# Antibody substitutions against a halobacterial output domain

A glutamate ends a helix in the target, just ahead of a loop rich in aspartate. The target is the halobacterial output domain-containing protein from Haloferacales, possibly a single domain of it. All structures and effects described here come from computational prediction, and real binding may differ.

Target sequence: MEASWSSGESTSLAVEILRKIARLEGDDVADLPPLGRTIDVEAVEQVAQTEGTRISFRYLGYEVVVADGQVAINDR

Starting antibody Fv: VH: QVQLVQSGAEVKKPGASVKVSCKASGYTFTSGVMHWVRQAPGQRLEWMGDINPKEGNTGYNQKFKGRVTITRDTSASTAYMELSSLRSEDTAVYYCARRVGGALDSWGQGTLVTVSS VL: DIVMTQSPLSLPVTPGEPASISCRSRQSLGNDPSNIVLAWYLQKPGQSPQLLIYKVSNRASGVPDRFSGSGSGTDFTLKISRVEAEDVGVYYCFQREQLPYTFGGGTKLEIK

In silico complex, binder last:
Amino acid sequence: MEASWSSGESTSLAVEILRKIARLEGDDVADLPPLGRTIDVEAVEQVAQTEGTRISFRYLGYEVVVADGQVAINDR
Amino acid sequence: QVQLVQSGAEVKKPGASVKVSCKASGYTFTSGVMHWVRQAPGQRLEWMGDINPKEGNTGYNQKFKGRVTITRDTSASTAYMELSSLRSEDTAVYYCARRVGGALDSWGQGTLVTVSS
Amino acid sequence: DIVMTQSPLSLPVTPGEPASISCRSRQSLGNDPSNIVLAWYLQKPGQSPQLLIYKVSNRASGVPDRFSGSGSGTDFTLKISRVEAEDVGVYYCFQREQLPYTFGGGTKLEIK
Repeated sequence: MEASWSSGESTSLAVEILRKIARLEGDDVADLPPLGRTIDVEAVEQVAQTEGTRISFRYLGYEVVVADGQVAINDR
Repeated sequence: QVQLVQSGAEVKKPGASVKVSCKASGYTFTSGVMHWVRQAPGQRLEWMGDINPKEGNTGYNQKFKGRVTITRDTSASTAYMELSSLRSEDTAVYYCARRVGGALDSWGQGTLVTVSS
Repeated sequence: DIVMTQSPLSLPVTPGEPASISCRSRQSLGNDPSNIVLAWYLQKPGQSPQLLIYKVSNRASGVPDRFSGSGSGTDFTLKISRVEAEDVGVYYCFQREQLPYTFGGGTKLEIK
């Protein structure tokens, strides 16, 4: 059985991260470096679907936290 | 026009504390991160820490952790840096600088803090 | 801490001639310049620092196109194609990739 939400949600997570950071940078998403140059986006999304997981990484000097399917950007 | 105006020069004795203010104007104060950077005479710039004024969360250079406290008053559009247990090597010009996006694009005029016995 | 080392420490230049300033990080800042948070600042005599270049190669607003930045990994360069008198001051590189954020030691550009 293939869950239709998994493919849409995987693209949604990367888009959410990039949109949040584009807003902070004052740039368009298209002008940001691809997130895949920094992390394995597919692997992060797969792990993030597991309840109780927390992943963090740095991208363009921001700390990105993915926990319980939610994205937070620590802008400092 | 973005402006960061800092409090005036201070002369302190070793062991005292100093609190430098940085009043922001010309932009929405909570839209940018405020950094603090110092420069001892003839030395390089040194990053001390920062504050996101919207949420009030801070980060510090561990060299200074325990002695530096960065705060803000959003109603006054003002950030503060307090350095305690002052030593002679803390003599420096202290700058506030705003970051919107990737870089420290606006800087205060600097505040000279002199620590001498 | 990522130590940032600049060379030369002092750079006398005849007006109209090019200048090149090197910044080396002790650790790699990454291999894709578009992902590297490395900036250059100019501190003119008696003034606060001002932003010149951010993210390796992007000129800040109002910065003349005679300034350019490049590099990746551990090696970064600021170039001035034709030095003018208003370019005198101390140039600093700055990394915001890893805490604590660190500046280079500075390069003093002078007119000879």

HC and LC denote the antibody's heavy and light chains, each numbered sequentially. Every trial modifies the reference, the best design so far. Initially this is the starting Fv, which cannot be placed reliably on the target.

## The binding loops of both chains

Trial 1 combines HC p.Asp50Leu + LC p.Lys55Gln, removing a charge from CDR-H2 and another from CDR-L2, neither with a known partner. Predicted binding is weaker. The variant also lacks a reliable pose, so contacts offer no explanation.

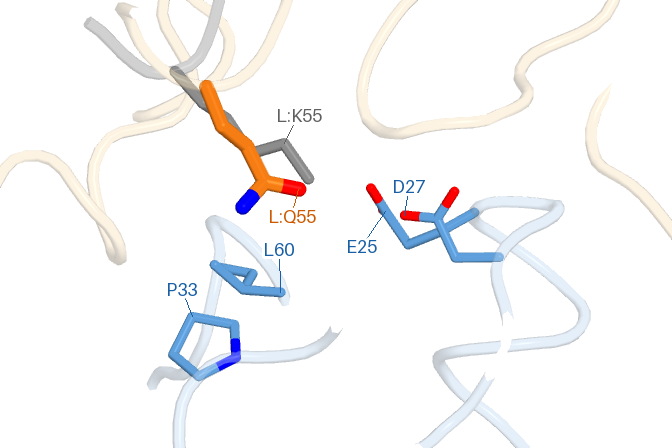
LC p.Lys55Gln with target Glu25, Asp27, Pro33 and Leu60; in close-ups, old side chains are gray, new ones orange and target residues blue. Throughout, dashed lines are the polar contacts of just the one model drawn; some don't hold up in repeat predictions, and the text doesn't count them.

Trial 2 makes HC p.Gly101Met + LC p.Val37Ser + LC p.Arg96Asn, in CDR-H3, CDR-L1 and CDR-L3, where no contacts are established. The result is weaker predicted binding. Placement stays uncertain, and the effects cannot be separated.

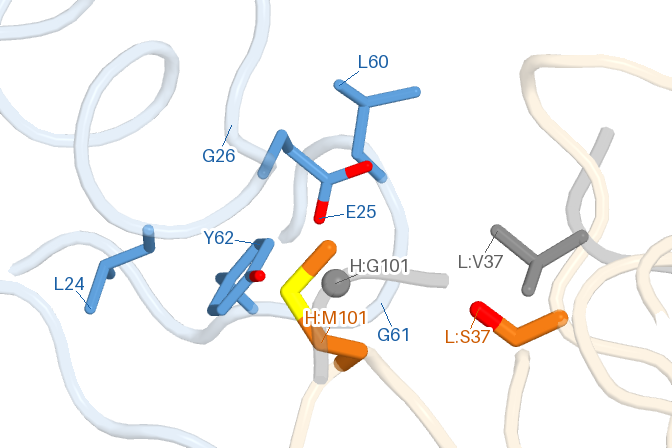
HC p.Gly101Met + LC p.Val37Ser with target Leu24, Glu25, Leu60 and Tyr62.

In trial 3, HC p.Asn52Tyr + LC p.Asp32Val replaces small polar residues of undefined role in CDR-H2 and CDR-L1. Predicted binding weakens. The added hydrophobic surface yields no dependable pose.

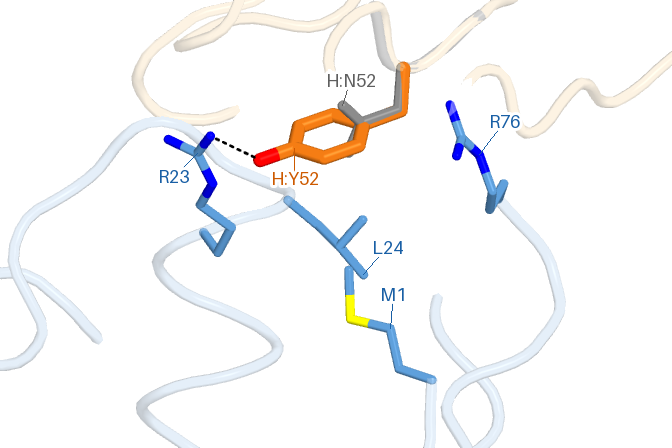
HC p.Asn52Tyr with target Arg23, Leu24 and Arg76, the old binder overlaid on the new pose.

Trial 4, HC p.Val33Thr + LC p.Glu97Tyr, puts a hydroxyl in CDR-H1 and an aromatic ring in CDR-L3, replacing residues without assigned contacts. Predicted binding is essentially unchanged. The complex remains ill defined, and the reference stays.

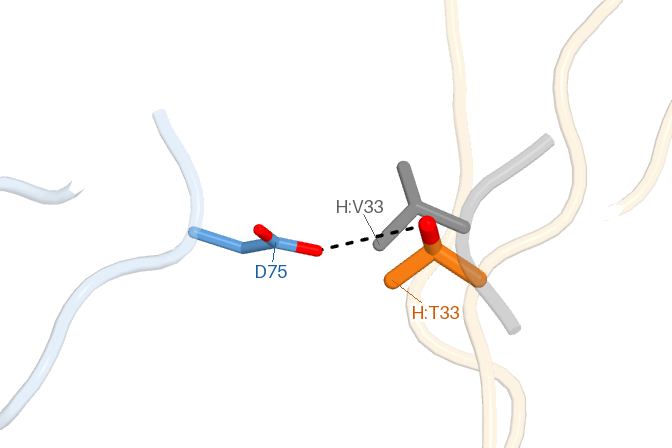
HC p.Val33Thr with target Asp75.

Trial 5 applies HC p.Asn57Gln + HC p.Arg99Gly + HC p.Gly101Val to CDR-H2 and CDR-H3, at positions with no known partners. Binding is predicted to be weaker, and no credible arrangement emerges to show why.

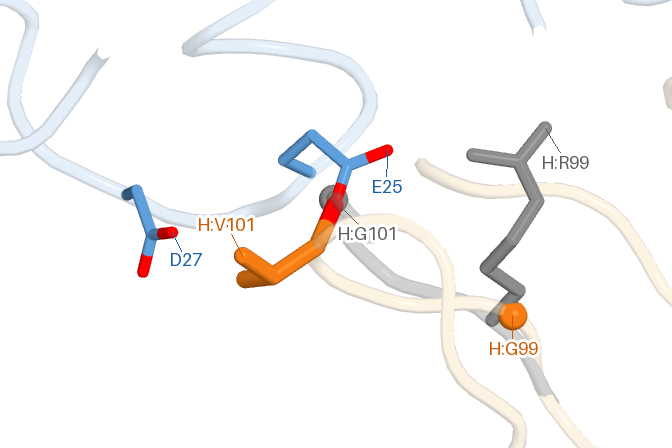
HC p.Arg99Gly + HC p.Gly101Val with target Glu25 and Asp27, the old binder overlaid on the new pose.

Trial 6 shortens one side chain of unknown role with HC p.Val33Ala. This gives weaker predicted binding. The loss belongs to the alanine in this background, although its structural cause is unresolved.

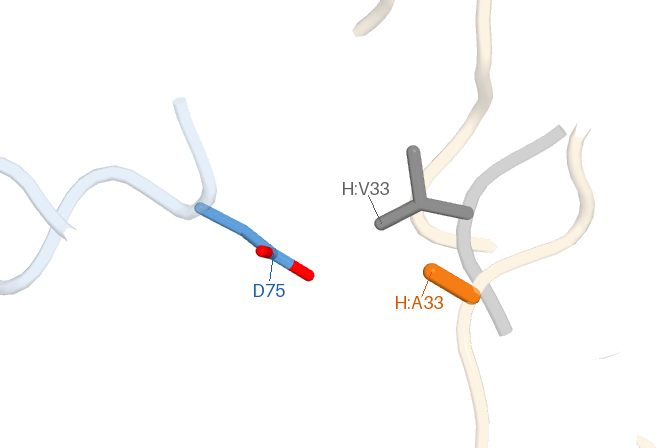
HC p.Val33Ala with target Asp75.

In trial 7, LC p.Asp32Tyr + LC p.Ser34Leu enlarges CDR-L1 residues whose partners are undetermined. Predicted binding is probably weaker. The Fv still has no settled position.

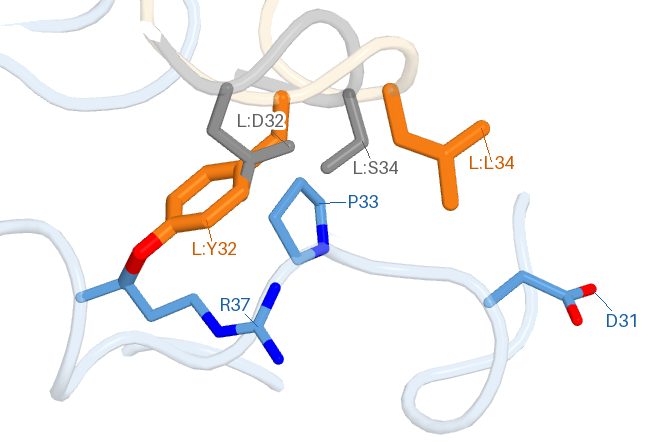
LC p.Asp32Tyr + LC p.Ser34Leu with target Asp31, Pro33 and Arg37.

Trial 8, LC p.Ser34Asp + LC p.Val37Ser, makes the same loop more polar, again at positions without defined contacts. Weaker predicted binding follows, with no trustworthy pose to interpret.

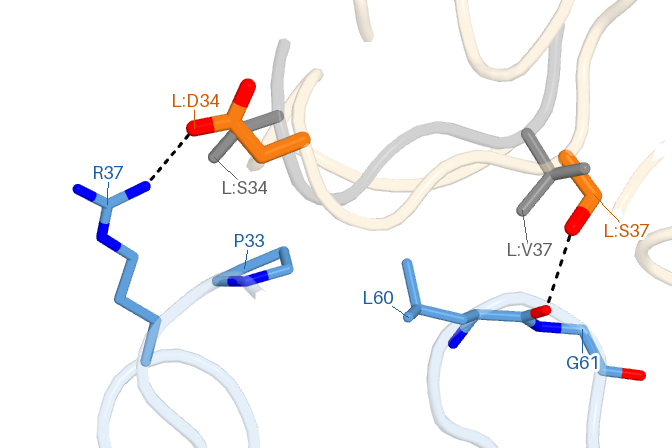
LC p.Ser34Asp + LC p.Val37Ser with target Pro33, Arg37 and Leu60.

Trial 9 introduces HC p.Asn57Ser + HC p.Gly101Ser, replacing CDR-H2 and CDR-H3 residues with no assigned partners. Predicted binding is stronger, and the variant becomes the reference. A defined pose appears: HC Ser101 forms a backbone-to-backbone hydrogen bond with target Glu25, at the helix end, and also bonds to target Asp27 in the following loop. HC Ser57 only grazes target Arg76. A small hydroxyl plausibly suits the acidic loop, though neither substitution is tested alone.

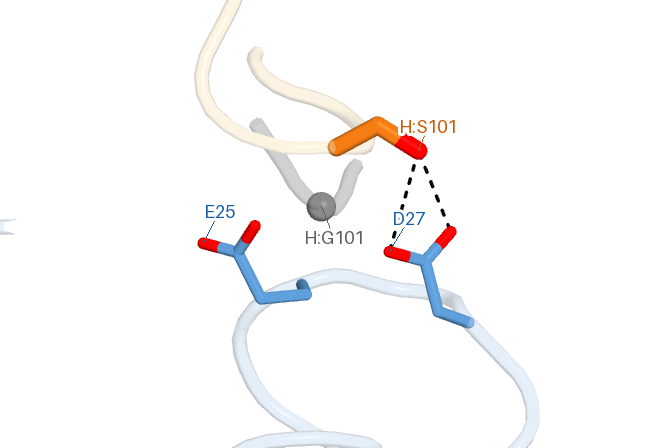
HC p.Gly101Ser with target Glu25 and Asp27, the old binder overlaid on the new pose.

## CDR-H3, CDR-L1 and their neighbours

Trial 10 is HC p.Arg99His. The arginine hydrogen-bonds to target Tyr62 and forms a salt bridge with target Asp75. Predicted binding strengthens, and the histidine is carried forward. It rests against target Glu25 and hydrogen-bonds to it, while HC Gly32 and HC Val33 gain backbone bonds to target Arg23 and Leu24, respectively. Some contacts disappear, including those with target Arg76 from HC Asp50 and HC Thr58. The shorter side chain may let the heavy chain settle against the helix.

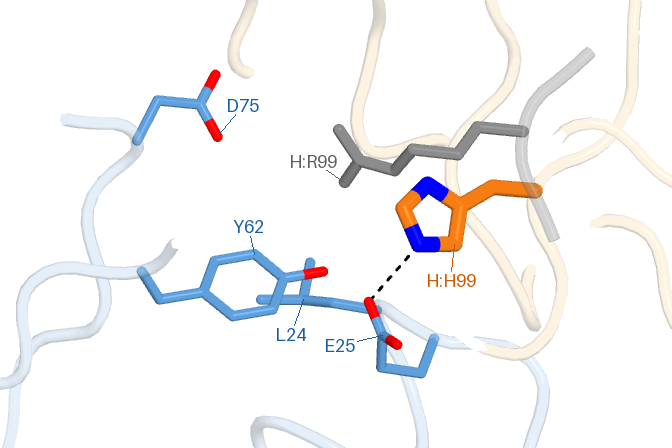
HC p.Arg99His with target Leu24, Glu25, Tyr62 and Asp75.

Trial 11 pairs HC p.Ser101Ala + LC p.Ser34Thr. The HC serine bonds to target Glu25 and Asp27, and the LC serine to target Arg37. Predicted binding is weaker. The alanine keeps the Glu25 backbone bond but loses Asp27, while the threonine retains Arg37. The missing hydroxyl is the likelier cause, and new bonds to target Arg76 elsewhere apparently do not compensate.

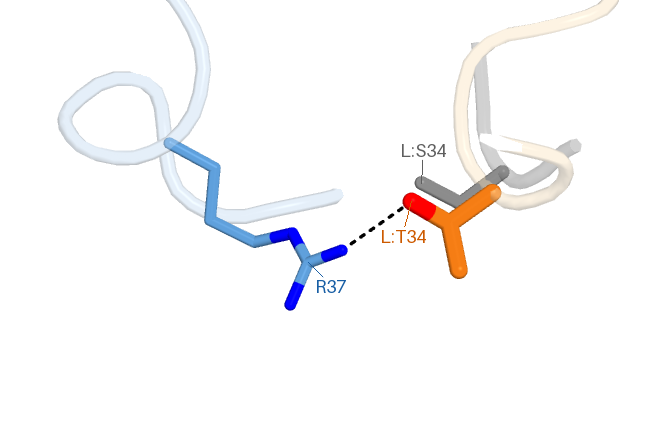
LC p.Ser34Thr with target Arg37.

Trial 12 makes LC p.Asn35Met + LC p.Ile36Thr. The asparagine merely brushes target Pro33, Thr38, Tyr59 and Leu60, and the isoleucine has no persistent contact. With stronger predicted binding, this variant becomes the reference. LC Met35 lies against target Pro33, Arg37, Tyr59 and Leu60, whereas LC Thr36 still has no regular partner. HC His99 gains a hydrogen bond to target Tyr62, and LC Arg96 and LC Tyr101 gain contacts with target Asp75. Flexible, nonpolar methionine probably fills this largely hydrophobic patch better, although the threonine may contribute indirectly.

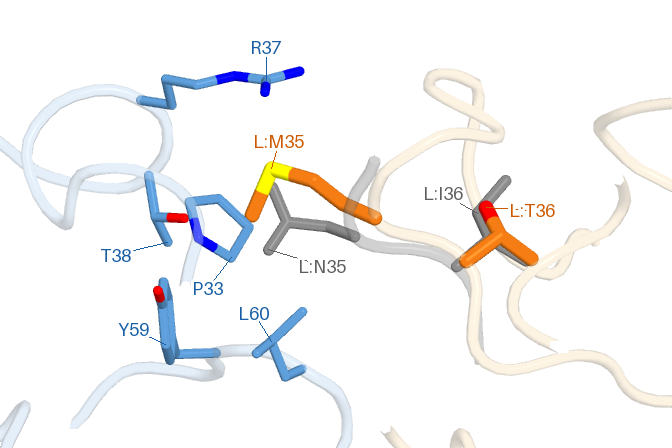
LC p.Asn35Met + LC p.Ile36Thr with target Pro33, Arg37, Tyr59 and Leu60.

Trial 13 combines HC p.His99Lys + LC p.Ser34Asp + LC p.Arg96His. HC His99 bonds to target Glu25 and Tyr62, and LC Ser34 to target Arg37. LC Arg96 contacts target Tyr62, Asp75 and the Leu60 backbone. Predicted binding is far weaker, and the pose becomes unreliable. Lysine and aspartate would seem to complement Glu25 and Arg37, so geometry may matter more than charge, but no substitution can be singled out.

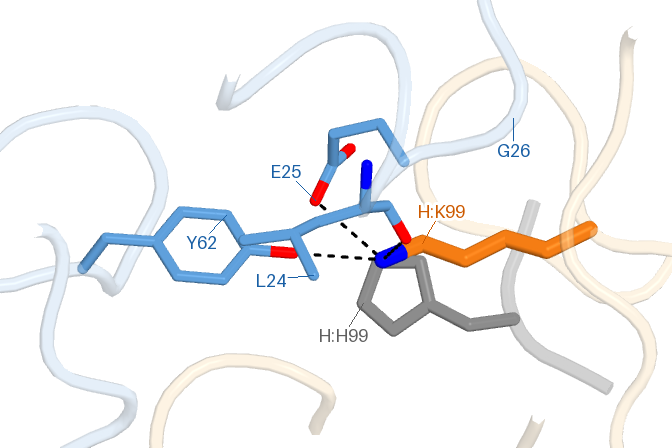
HC p.His99Lys with target Leu24, Glu25 and Tyr62.

## CDR-H2 and the surrounding interface

Trial 14 introduces HC p.Lys54Thr + HC p.Gly102Pro + LC p.Tyr101Arg. The lysine lies against the like-charged target Arg23, the glycine backbone bonds to target Glu25, and the tyrosine contacts and hydrogen-bonds to target Asp75. Much weaker binding is predicted, in a different pose. HC Thr54 has no lasting contact, HC Pro102 meets target Asp31, and LC Arg101 bonds to target Glu25 and the Leu60 backbone. Proline lacks a backbone NH, which could explain the lost glycine bond, though all three changes may contribute.

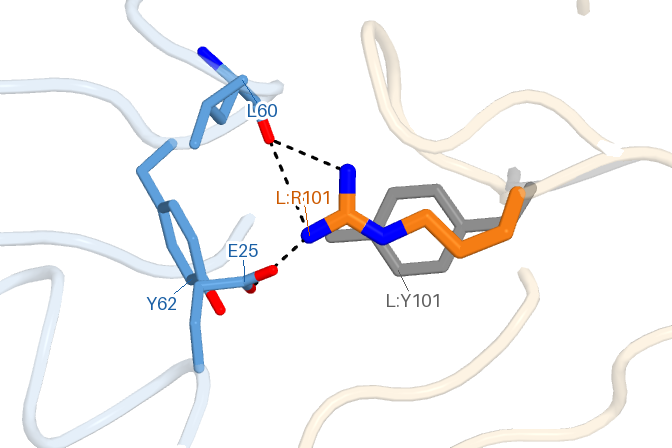
LC p.Tyr101Arg with target Glu25, Leu60 and Tyr62, the old binder overlaid on the new pose.

Trial 15, HC p.His99Tyr, replaces the ring that rests on target Glu25 and bonds to both it and target Tyr62. Predicted binding becomes far weaker, and no reliable pose survives. Since histidine also outperforms arginine here, the position seems to need a compact polar side chain, with tyrosine probably too long.

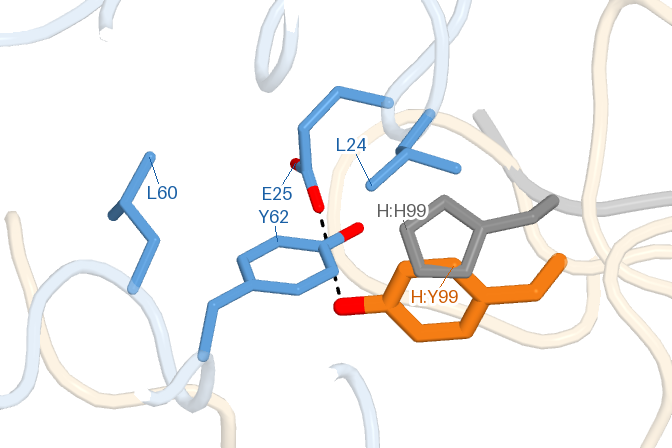
HC p.His99Tyr with target Leu24, Glu25, Leu60 and Tyr62.

Trial 16 applies LC p.Asp32Tyr + LC p.Met35Leu. The aspartate forms a salt bridge with target Arg37, and the methionine covers target Pro33, Arg37, Tyr59 and Leu60. The outcome is much weaker predicted binding, without a dependable pose. Losing the salt bridge, fitting branched leucine into methionine's space, or both could be responsible.

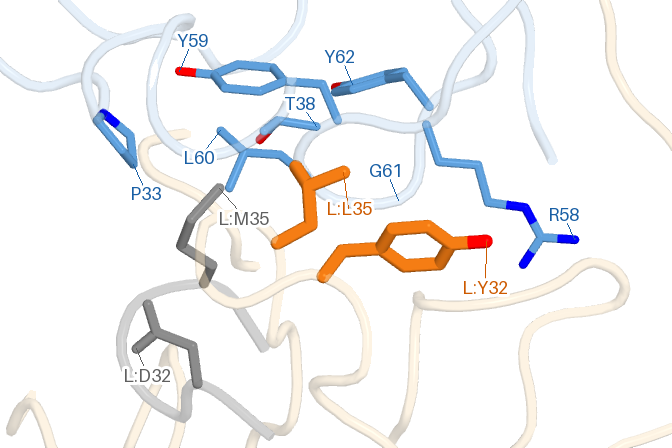
LC p.Asp32Tyr + LC p.Met35Leu with target Pro33, Tyr59 and Leu60, the variant overlaid on the earlier design's pose.

Trial 17 makes HC p.Val33Ala + HC p.Lys54Trp + HC p.Gly59Val. The valine contacts target Leu24 and bonds to its backbone, the lysine adjoins target Arg23, and the glycine scarcely reaches target Asp75. Predicted binding is stronger, and all three are kept. HC Ala33 preserves both Leu24 interactions, HC Trp54 lies on Arg23, and HC Val59 meets target Arg76. HC Asp50 and HC Ser57 also engage Arg76, while the HC His99 bond to target Tyr62 and the LC Arg96 bridge to Asp75 disappear.

Tryptophan removes a likely charge repulsion and offers arginine an aromatic face, and HC Asp50 no longer sits near the like-charged Asp75. Credit cannot be apportioned. Alanine alone was unfavorable in trial 6, so here it is either better accommodated or outweighed by its companions.

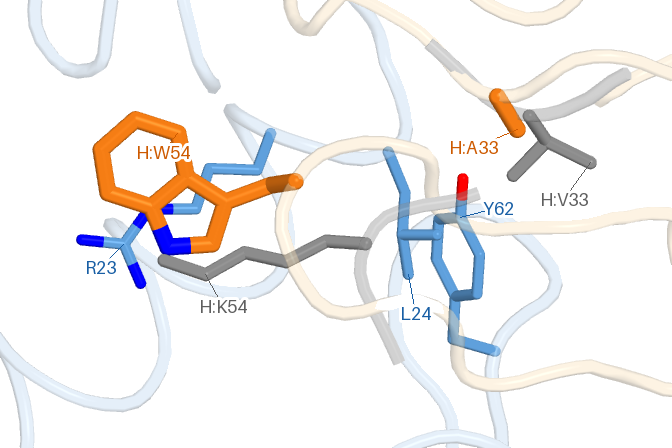
HC p.Val33Ala + HC p.Lys54Trp with target Arg23, Leu24 and Tyr62.

## The whole interface

The trial 17 variant is the best overall, with a confidently modelled interface and far stronger predicted binding than the starting Fv. It retains the substitutions from trials 9, 10, 12 and 17.

Final Fv: VH: QVQLVQSGAEVKKPGASVKVSCKASGYTFTSGAMHWVRQAPGQRLEWMGDINPWEGSTVYNQKFKGRVTITRDTSASTAYMELSSLRSEDTAVYYCARHVSGALDSWGQGTLVTVSS VL: DIVMTQSPLSLPVTPGEPASISCRSRQSLGNDPSMTVLAWYLQKPGQSPQLLIYKVSNRASGVPDRFSGSGSGTDFTLKISRVEAEDVGVYYCFQREQLPYTFGGGTKLEIK

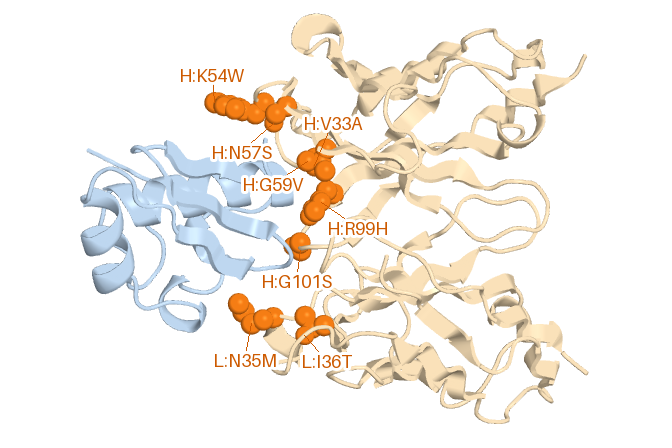
The final complex, with the target pale blue, the binder pale orange and side chains that differ from the start as orange spheres.

The predictions favor a binder that grips the helix end at target Arg23, Leu24 and Glu25. Backbone bonds come from HC Gly32, Ala33, Ser101 and Gly102. Target Glu25 also takes a compact polar ring at HC 99 and a salt bridge from LC Arg96, while target Asp27 suits a small hydroxyl at HC 101.

Around this centre, the favored design places an aromatic residue at HC 54 against target Arg23. It meets target Arg76 with an acid at HC 50 and modest side chains at HC 57 and 59, and target Asn74 with LC Leu99 and Tyr101. A flexible hydrophobic residue at LC 35 covers target Pro33, Tyr59 and Leu60, while an acid at LC 32 and a hydroxyl at LC 34 engage target Arg37.

The clearest predicted liabilities are tyrosine and arginine at HC 99. Changes tested only in combination also argue against proline at HC 102, losing the HC 101 hydroxyl, replacing LC Arg96 or Tyr101, and giving up LC Asp32 and Met35 together.